Recognition of a DUF6310 protein by an antibody Fv

The surface that this antibody covers is mostly helical. One stretch carries acidic side chains followed by a cluster of basic ones, and a neighbouring stretch presents methionine, threonine and glutamine beside a short loop. The target is a DUF6310 domain-containing protein from Archangiaceae, and the sequence shown may be a single domain of it.

Target sequence: MRYVSAQSNPLGQDWFPPGSAEPRERRPECAPKRVAPKGGNALHNRCADNVPFNAFRGANALVNGKAFDALQVVAGVLWEVKTDNFDSYPQELQDIVLRKNVRDFLVERELARACGFDFRAGVRSATQKAMLETQEPRLRGVVVLMDWC

Starting antibody: VH: EVQLQESGPSLVKPSQTLSLTCSVTGDSITTGYWSWIRKFPGNKLEYMGYIRFNGKTVYHPSLKSRISITRDTSKNQHYLQLSSVTTEDTATYYCANDNNFYWGEGTLVTVSA VL: DIVLTQSPATLSVTPGDSVSLSCRASQSVDDDLHWYQQKSHESPRLLIKYATELASGIPSRFSGSGSGTDFTLSINSVETEDFGMYFCQQGNNFPPTFGGGTKLEIK

Modelled complex:
Amino acid sequence: MRYVSAQSNPLGQDWFPPGSAEPRERRPECAPKRVAPKGGNALHNRCADNVPFNAFRGANALVNGKAFDALQVVAGVLWEVKTDNFDSYPQELQDIVLRKNVRDFLVERELARACGFDFRAGVRSATQKAMLETQEPRLRGVVVLMDWC
Amino acid sequence: EVQLQESGPSLVKPSQTLSLTCSVTGDSITTGYWSWIRKFPGNKLEYMGYIRFNGKTVYHPSLKSRISITRDTSKNQHYLQLSSVTTEDTATYYCANDNNFYWGEGTLVTVSA
Amino acid sequence: DIVLTQSPATLSVTPGDSVSLSCRASQSVDDDLHWYQQKSHESPRLLIKYATELASGIPSRFSGSGSGTDFTLSINSVETEDFGMYFCQQGNNFPPTFGGGTKLEIK
Repeated sequence: MRYVSAQSNPLGQDWFPPGSAEPRERRPECAPKRVAPKGGNALHNRCADNVPFNAFRGANALVNGKAFDALQVVAGVLWEVKTDNFDSYPQELQDIVLRKNVRDFLVERELARACGFDFRAGVRSATQKAMLETQEPRLRGVVVLMDWC
Repeated sequence: EVQLQESGPSLVKPSQTLSLTCSVTGDSITTGYWSWIRKFPGNKLEYMGYIRFNGKTVYHPSLKSRISITRDTSKNQHYLQLSSVTTEDTATYYCANDNNFYWGEGTLVTVSA
Repeated sequence: DIVLTQSPATLSVTPGDSVSLSCRASQSVDDDLHWYQQKSHESPRLLIKYATELASGIPSRFSGSGSGTDFTLSINSVETEDFGMYFCQQGNNFPPTFGGGTKLEIK
């Protein structure tokens, strides 16, 4: 996240995280909004809440039309958390999940980057992380094995 | 630009093995999912199976005893073999990439005595 | 296997008409439903991926909607190059399956 002085929403070119000394409104869709968690079960929500330094515990961060599972406000990183029992799936289901993960993570990364955030995707399976990174090199450095989960 | 091109014999006799090659340019077959799909006379499409980025395969259950999909990563090619063909295997065969929805031009294979 | 039922089987229209093509899945396929156009002697051409996402290079007169079991491909102001076959395809369950197609033809 880069500092930019403005009188509008600080996101995109000029947005800053909550608590910034100079808030901006130029791109209101980029200002994180606390919204209720959607579609998650208890495990998913706990793993998302426990992302280190997550500023949005108990909530999702709505940014650029997407409700992200967590926000590290100091680092400027938005998170998507996957708690699938991936290793238990048969190969064809694993492959369907992996293709959907790649599609979704790349879209979400671009939504985050358009607002000046970095993006991380948390998974519970080292196999899932390795397979995602092998089939899609653009996800290297994006997929994180969540050892707190 | 990614391109896929099928090649192989257009005529195969019953009981023989149908063998096709998919040549890929513009992308590596070591990433993503690479499939074979066939279109029968009458416009019915059937997904036959795939080989994924690490070389493992999954096949349509109805073809499992007769199908083999393999690859040569040094040539960036993958291959379809379908054994014990009958006239019901007459179709246009396409190779495809499932991640980005690329299709080859297709090749008609006729199974006839 | 998931059965995709396309309707109508044939749709006869005059250029300039707007049309909708239906694809119904026998069980939910979430948004993993894709639309292709195929003209005689050509390979399938992706129009819409994941129910609603317009594929690269496809004119904006094409749009997709739906999720779960009911999906629609819409063409606003059909052009002469739009005549041909249209297929839906699901990727949510193995094996991926295709609909029987809708033929769009000139009235």

Antibody residues carry the prefix H: or L: for the heavy or light chain, and target residues have no prefix. Numbering runs sequentially along each chain and follows no antibody scheme. Every effect on binding described here, like every structure, is computed rather than measured.

In the starting model, H:Tyr33, H:Tyr50 and H:Arg52 converge on the target's Asp95, while H:Phe53 lies against Met131, Thr134 and Gln135. The light chain meets the basic cluster, pairing L:Asp32 with Lys100 and both L:Asp31 and L:Glu53 with Arg103. Each round mutates the best design so far, called the reference, and is judged against it.

Round 1. H:Gly32 to Tyr, in CDR-H1, improves predicted binding. The glycine only grazes Gln135, whereas the tyrosine forms a hydrogen bond from its backbone to the backbone of Gln135. Because that bond does not use the ring, the gain may come from how the loop sits against the target. The mutant becomes the reference.

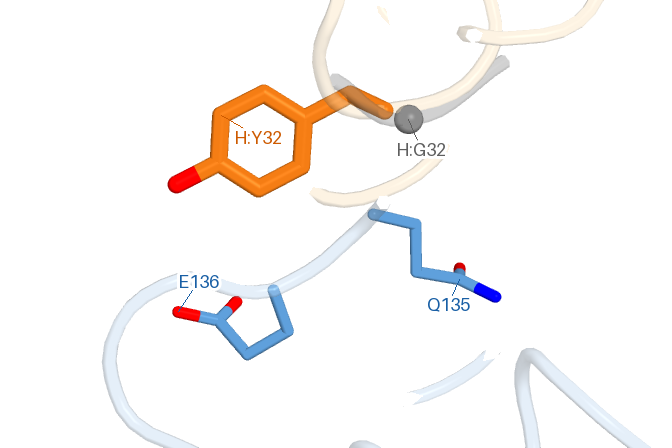
H:Gly32 to Tyr beside Gln135 and Glu136, with the old side chain in gray, the new one in orange and target residues in blue. These views use one predicted model apiece and draw its polar contacts as dashes; the text counts only contacts that most of the models share.

Round 2. With L:Asn92 to Val, in CDR-L3, predicted affinity falls sharply. Both side chains make only marginal contact with Ile96 in these models, and the mutant even gains a salt bridge between L:Asp31 and Lys100. The contacts do not explain the loss, and the asparagine stays.

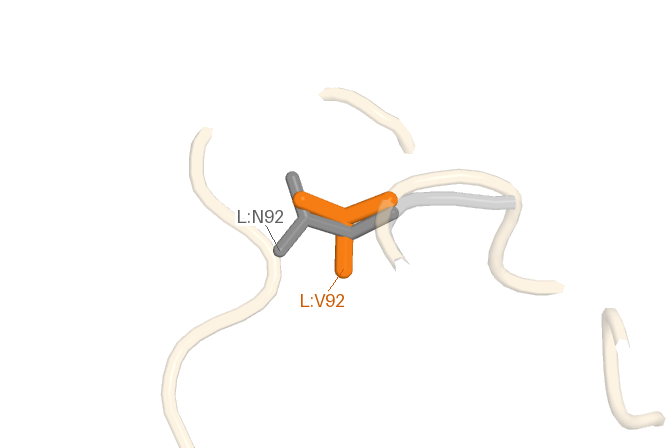
L:Asn92 to Val, with no target residue near enough to be drawn.

Round 3. L:Asn92 to Arg scores far below the reference. Arginine, like asparagine, merely brushes Ile96, so the contacts again say little. A positive charge may be unwelcome so near the target's basic cluster, although that cannot account for valine. The mutation is discarded.

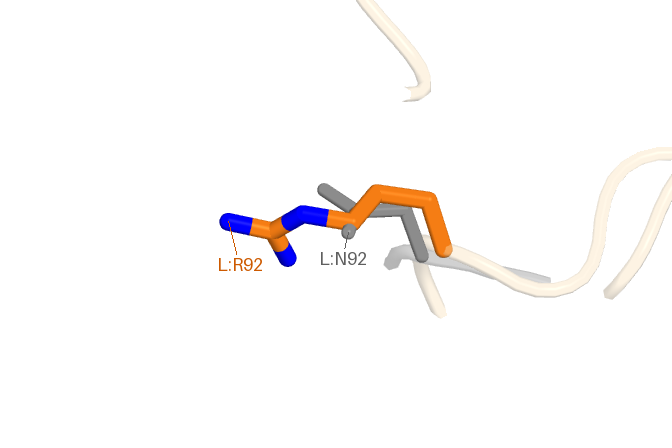
L:Asn92 to Arg, with no target residue within drawing range.

Round 4. H:Arg52 to Ile, in CDR-H2, is predicted to be strongly deleterious. The arginine lies against Gln91 and Asp95 and forms a salt bridge with the latter. The mutant cannot be placed on the target with confidence, so its contacts are unknown. A short, uncharged side chain cannot pair with a carboxylate, which is a likely cause, and the arginine is kept.

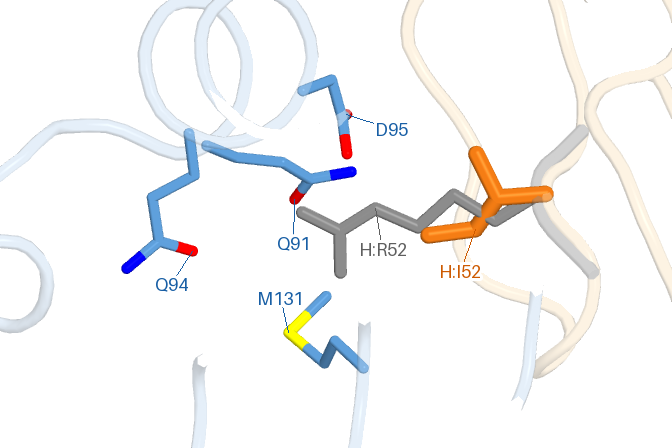
H:Arg52 to Ile, laid onto the earlier design's pose, with Gln91, Gln94, Asp95 and Met131.

Round 5. Together, H:Phe53 to Val in CDR-H2 and L:Tyr50 to His in CDR-L2 reduce predicted binding. Valine still touches Met131, Thr134 and Gln135, histidine still rests on Arg103, and H:Arg52 gains a hydrogen bond to Gln91. Both replacements are smaller and may cover the same partners less fully, but the loss cannot be assigned to either one. Neither is carried forward.

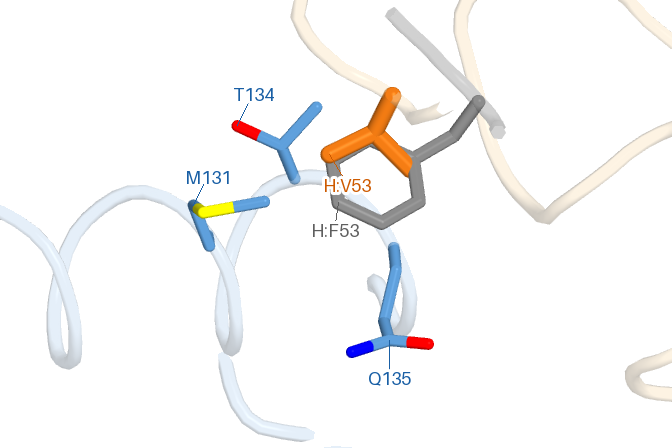
H:Phe53 to Val beside Met131, Thr134 and Gln135.

Round 6. Predicted affinity rises with L:Tyr50 to Trp. The tyrosine lies against Arg103 alone, while the tryptophan reaches Lys100 as well. A broad, electron-rich indole suits the long aliphatic stems and cationic ends of lysine and arginine, so wider coverage of the basic cluster plausibly explains the gain. L:Trp50 joins H:Tyr32 in the reference.

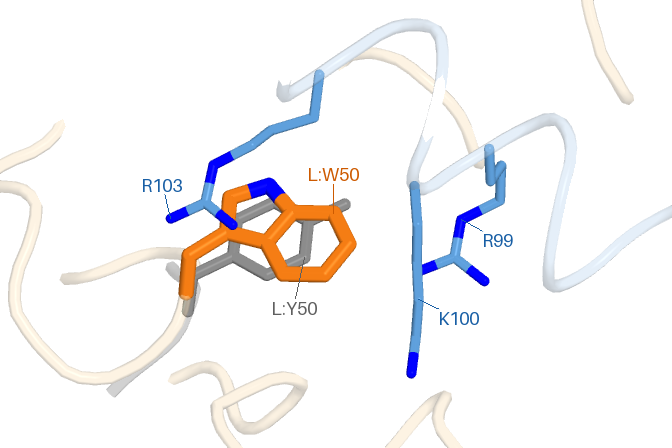
L:Tyr50 to Trp with Arg99, Lys100 and Arg103.

Round 7. H:Phe53 to Ser is expected to hurt binding. The phenyl ring fits against Met131, Thr134 and Gln135, and serine retains only a glancing contact with Thr134. Elsewhere, H:Tyr33 now meets Gln135 and H:Arg52 hydrogen-bonds to Gln94, but these additions apparently do not repay the lost nonpolar packing. The phenylalanine remains.

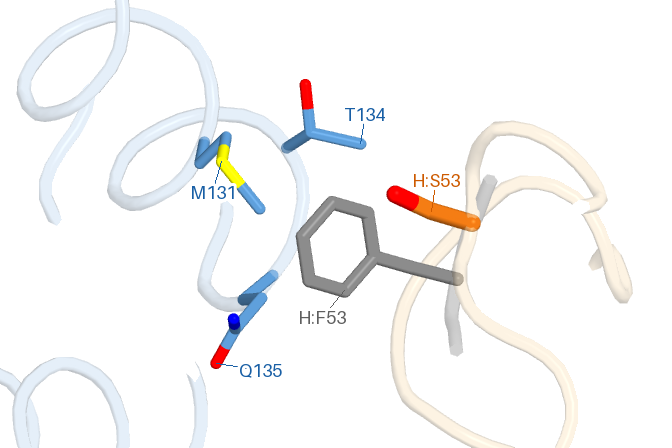
H:Phe53 to Ser beside Met131, Thr134 and Gln135.

Round 8. H:Tyr32 to Gln leaves predicted binding essentially unchanged. Glutamine keeps the backbone hydrogen bond with Gln135 but gives up the contact that tyrosine makes with Pro137 in the current reference. The hydrogen bond from H:Asn99 to Gln135 also disappears. The result suggests that the backbone bond matters more than either lost contact. The reference keeps its tyrosine.

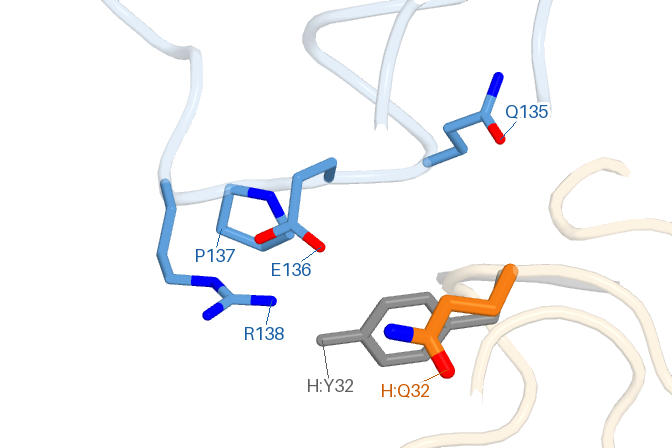
H:Tyr32 to Gln with Gln135, Glu136, Pro137 and Arg138.

Round 9. H:Asp98 to Gly, in CDR-H3, lowers predicted affinity. Neither residue does more than skim Arg99, and the changes appear instead in CDR-H1. There H:Thr31 leaves Pro137, H:Tyr32 loses its backbone bond with Gln135, and H:Tyr33 loses its hydrogen bond to Asp95. The aspartate may therefore support the arrangement of neighbouring loops in a way that flexible glycine cannot. It is retained.

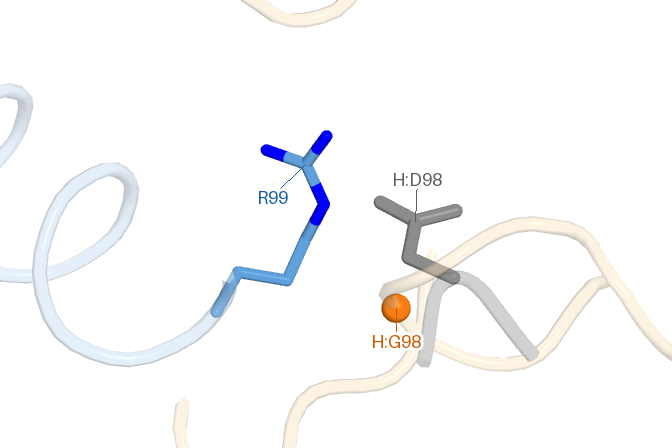
H:Asp98 to Gly near Arg99.

Round 10. L:Asn92 to Trp is predicted to be deleterious. In this reference, as in the starting model, the asparagine hydrogen-bonds to Lys100, whereas tryptophan has only a faint contact with Ile96. Branched, cationic and aromatic replacements have now all scored below asparagine. Its small polar amide may suit both the loop and the nearby lysine, though the bond is absent from the reference of rounds 2 and 3 and so is at best a partial explanation. The reference stands.

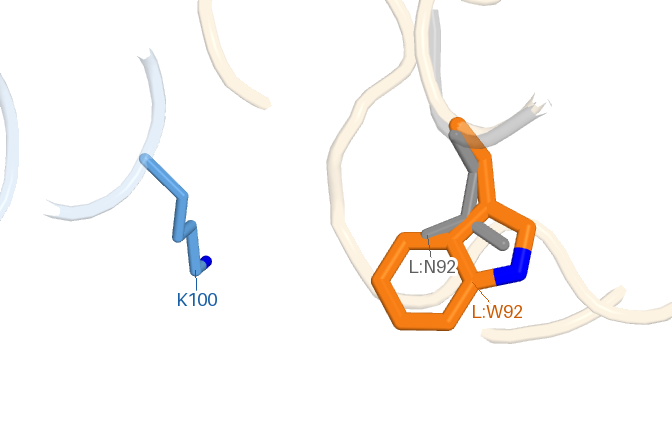
L:Asn92 to Trp near Lys100.

Round 11. The combination of H:Tyr33 to Phe in CDR-H1 and H:Val58 to Leu in CDR-H2 is predicted to be beneficial. Without its hydroxyl, the ring at H:33 loses the hydrogen bond to Asp95, but it still lies against that residue and exchanges contact with Arg99 for contact with Gln135. Leucine reaches Glu92, where valine touches Gln91. In addition, H:Phe53 gains Leu98, and H:Lys56 takes over from H:Arg52 against Gln91. Better overall packing may outweigh the lost bond, although neither mutation can be credited alone. Both enter the reference.

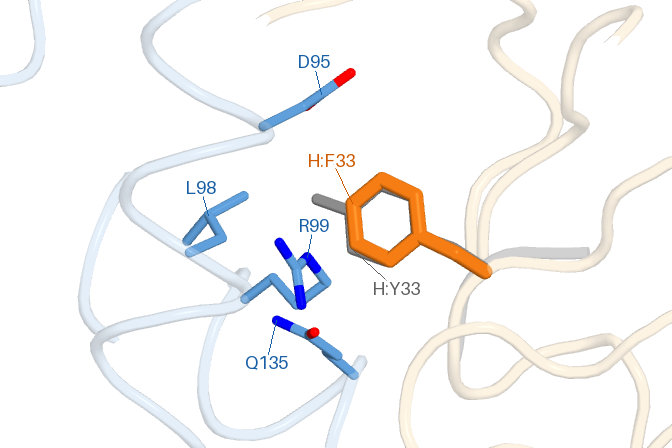
H:Tyr33 to Phe among Asp95, Leu98, Arg99 and Gln135.

Round 12. After H:Arg52 to Glu, predicted binding is greatly reduced. The arginine rests against Asp95 and forms a salt bridge with it, while the glutamate variant yields no reliable model of the complex. A carboxylate here would presumably repel Asp95. Since neutral isoleucine also fares very poorly, the shared cause is probably the loss of the long, positively charged side chain. The mutation is dropped.

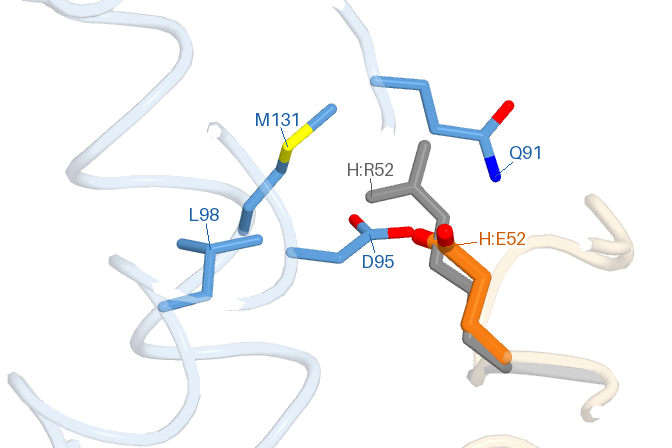
H:Arg52 to Glu, laid onto the earlier design's pose, with Gln91, Asp95, Leu98 and Met131.

Round 13. H:Asn99 to Leu, in CDR-H3, is expected to hurt binding severely. The asparagine's hydrogen bond to Gln135 gives way to a nonpolar contact with Val102, and H:Tyr32 loses a hydrogen bond that it makes to Glu136 in this reference. The bond to Gln135 vanishes without evident cost in round 8, so its loss is unlikely to be the whole cause. Leucine may also fit poorly in these polar surroundings. The asparagine stays.

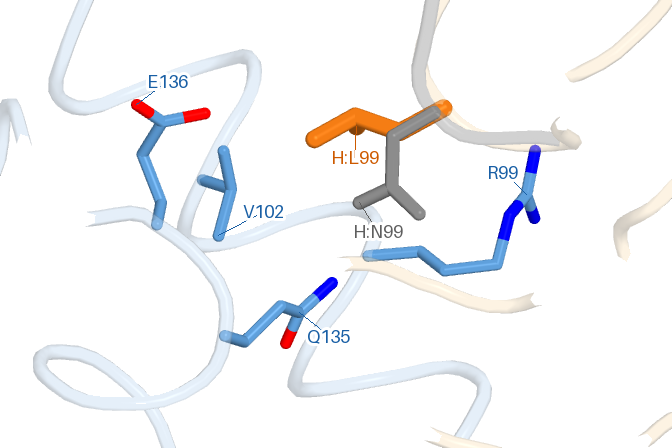
H:Asn99 to Leu with Arg99, Val102, Gln135 and Glu136.

Round 14. H:Tyr32 to Gly, a return to the starting residue, is predicted to be neutral. The hydrogen bond to Glu136 and the packing against Glu136 and Pro137 are lost, as is the contact of H:Lys56 with Gln91. Glycine, however, now makes the backbone bond with Gln135 that it lacks in the starting design. The mutations adopted since round 1 may hold the loop in place without help from the ring. The reference remains as it is, with tyrosine.

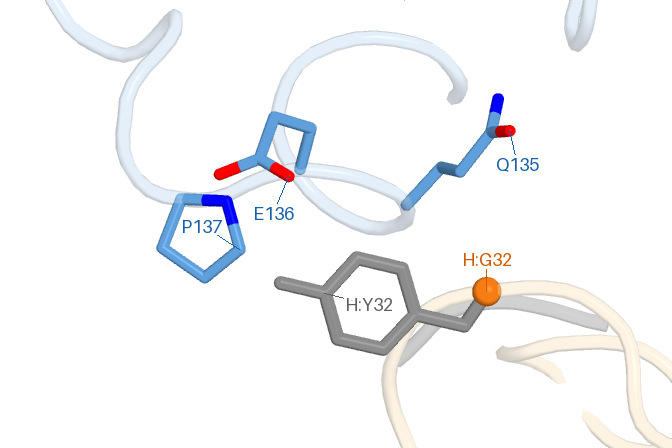
H:Tyr32 to Gly beside Gln135, Glu136 and Pro137.

The best design overall is the reference established in round 11, which carries H:Gly32 to Tyr, H:Tyr33 to Phe, H:Val58 to Leu and L:Tyr50 to Trp. Its predicted binding is far better than that of the starting antibody, and its interface is modelled with confidence.

Final antibody: VH: EVQLQESGPSLVKPSQTLSLTCSVTGDSITTYFWSWIRKFPGNKLEYMGYIRFNGKTLYHPSLKSRISITRDTSKNQHYLQLSSVTTEDTATYYCANDNNFYWGEGTLVTVSA VL: DIVLTQSPATLSVTPGDSVSLSCRASQSVDDDLHWYQQKSHESPRLLIKWATELASGIPSRFSGSGSGTDFTLSINSVETEDFGMYFCQQGNNFPPTFGGGTKLEIK

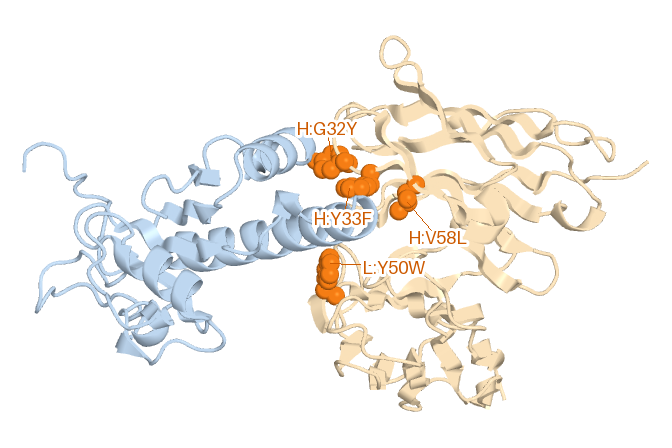
The whole final complex, with the target in pale blue, the antibody in pale orange and the side chains that differ from the start as orange spheres.

The predictions favor a binder that matches both charged regions of this surface. At Asp95 they call for arginine at H:52, accompanied in the model by a hydrogen bond from H:Tyr50. Over Arg99, Lys100 and Arg103 they prefer tryptophan to tyrosine at L:50, set among the salt bridges of L:Asp31, L:Asp32 and L:Glu53, which no round tests. The patch formed by Leu98, Met131, Thr134 and Gln135 is best served by a large nonpolar side chain such as H:Phe53, and H:Phe33 and H:Leu58 are favored as a pair. At H:32, the backbone bond with Gln135 appears to count for more than the identity of the side chain.

The predictions also favor keeping the small polar residues H:Asp98, H:Asn99 and L:Asn92, even where their direct contacts look slight. The changes they disfavor are removing or reversing the charge at H:52, shrinking H:Phe53, placing glycine at H:98 or leucine at H:99, and putting a hydrophobic or cationic side chain at L:92.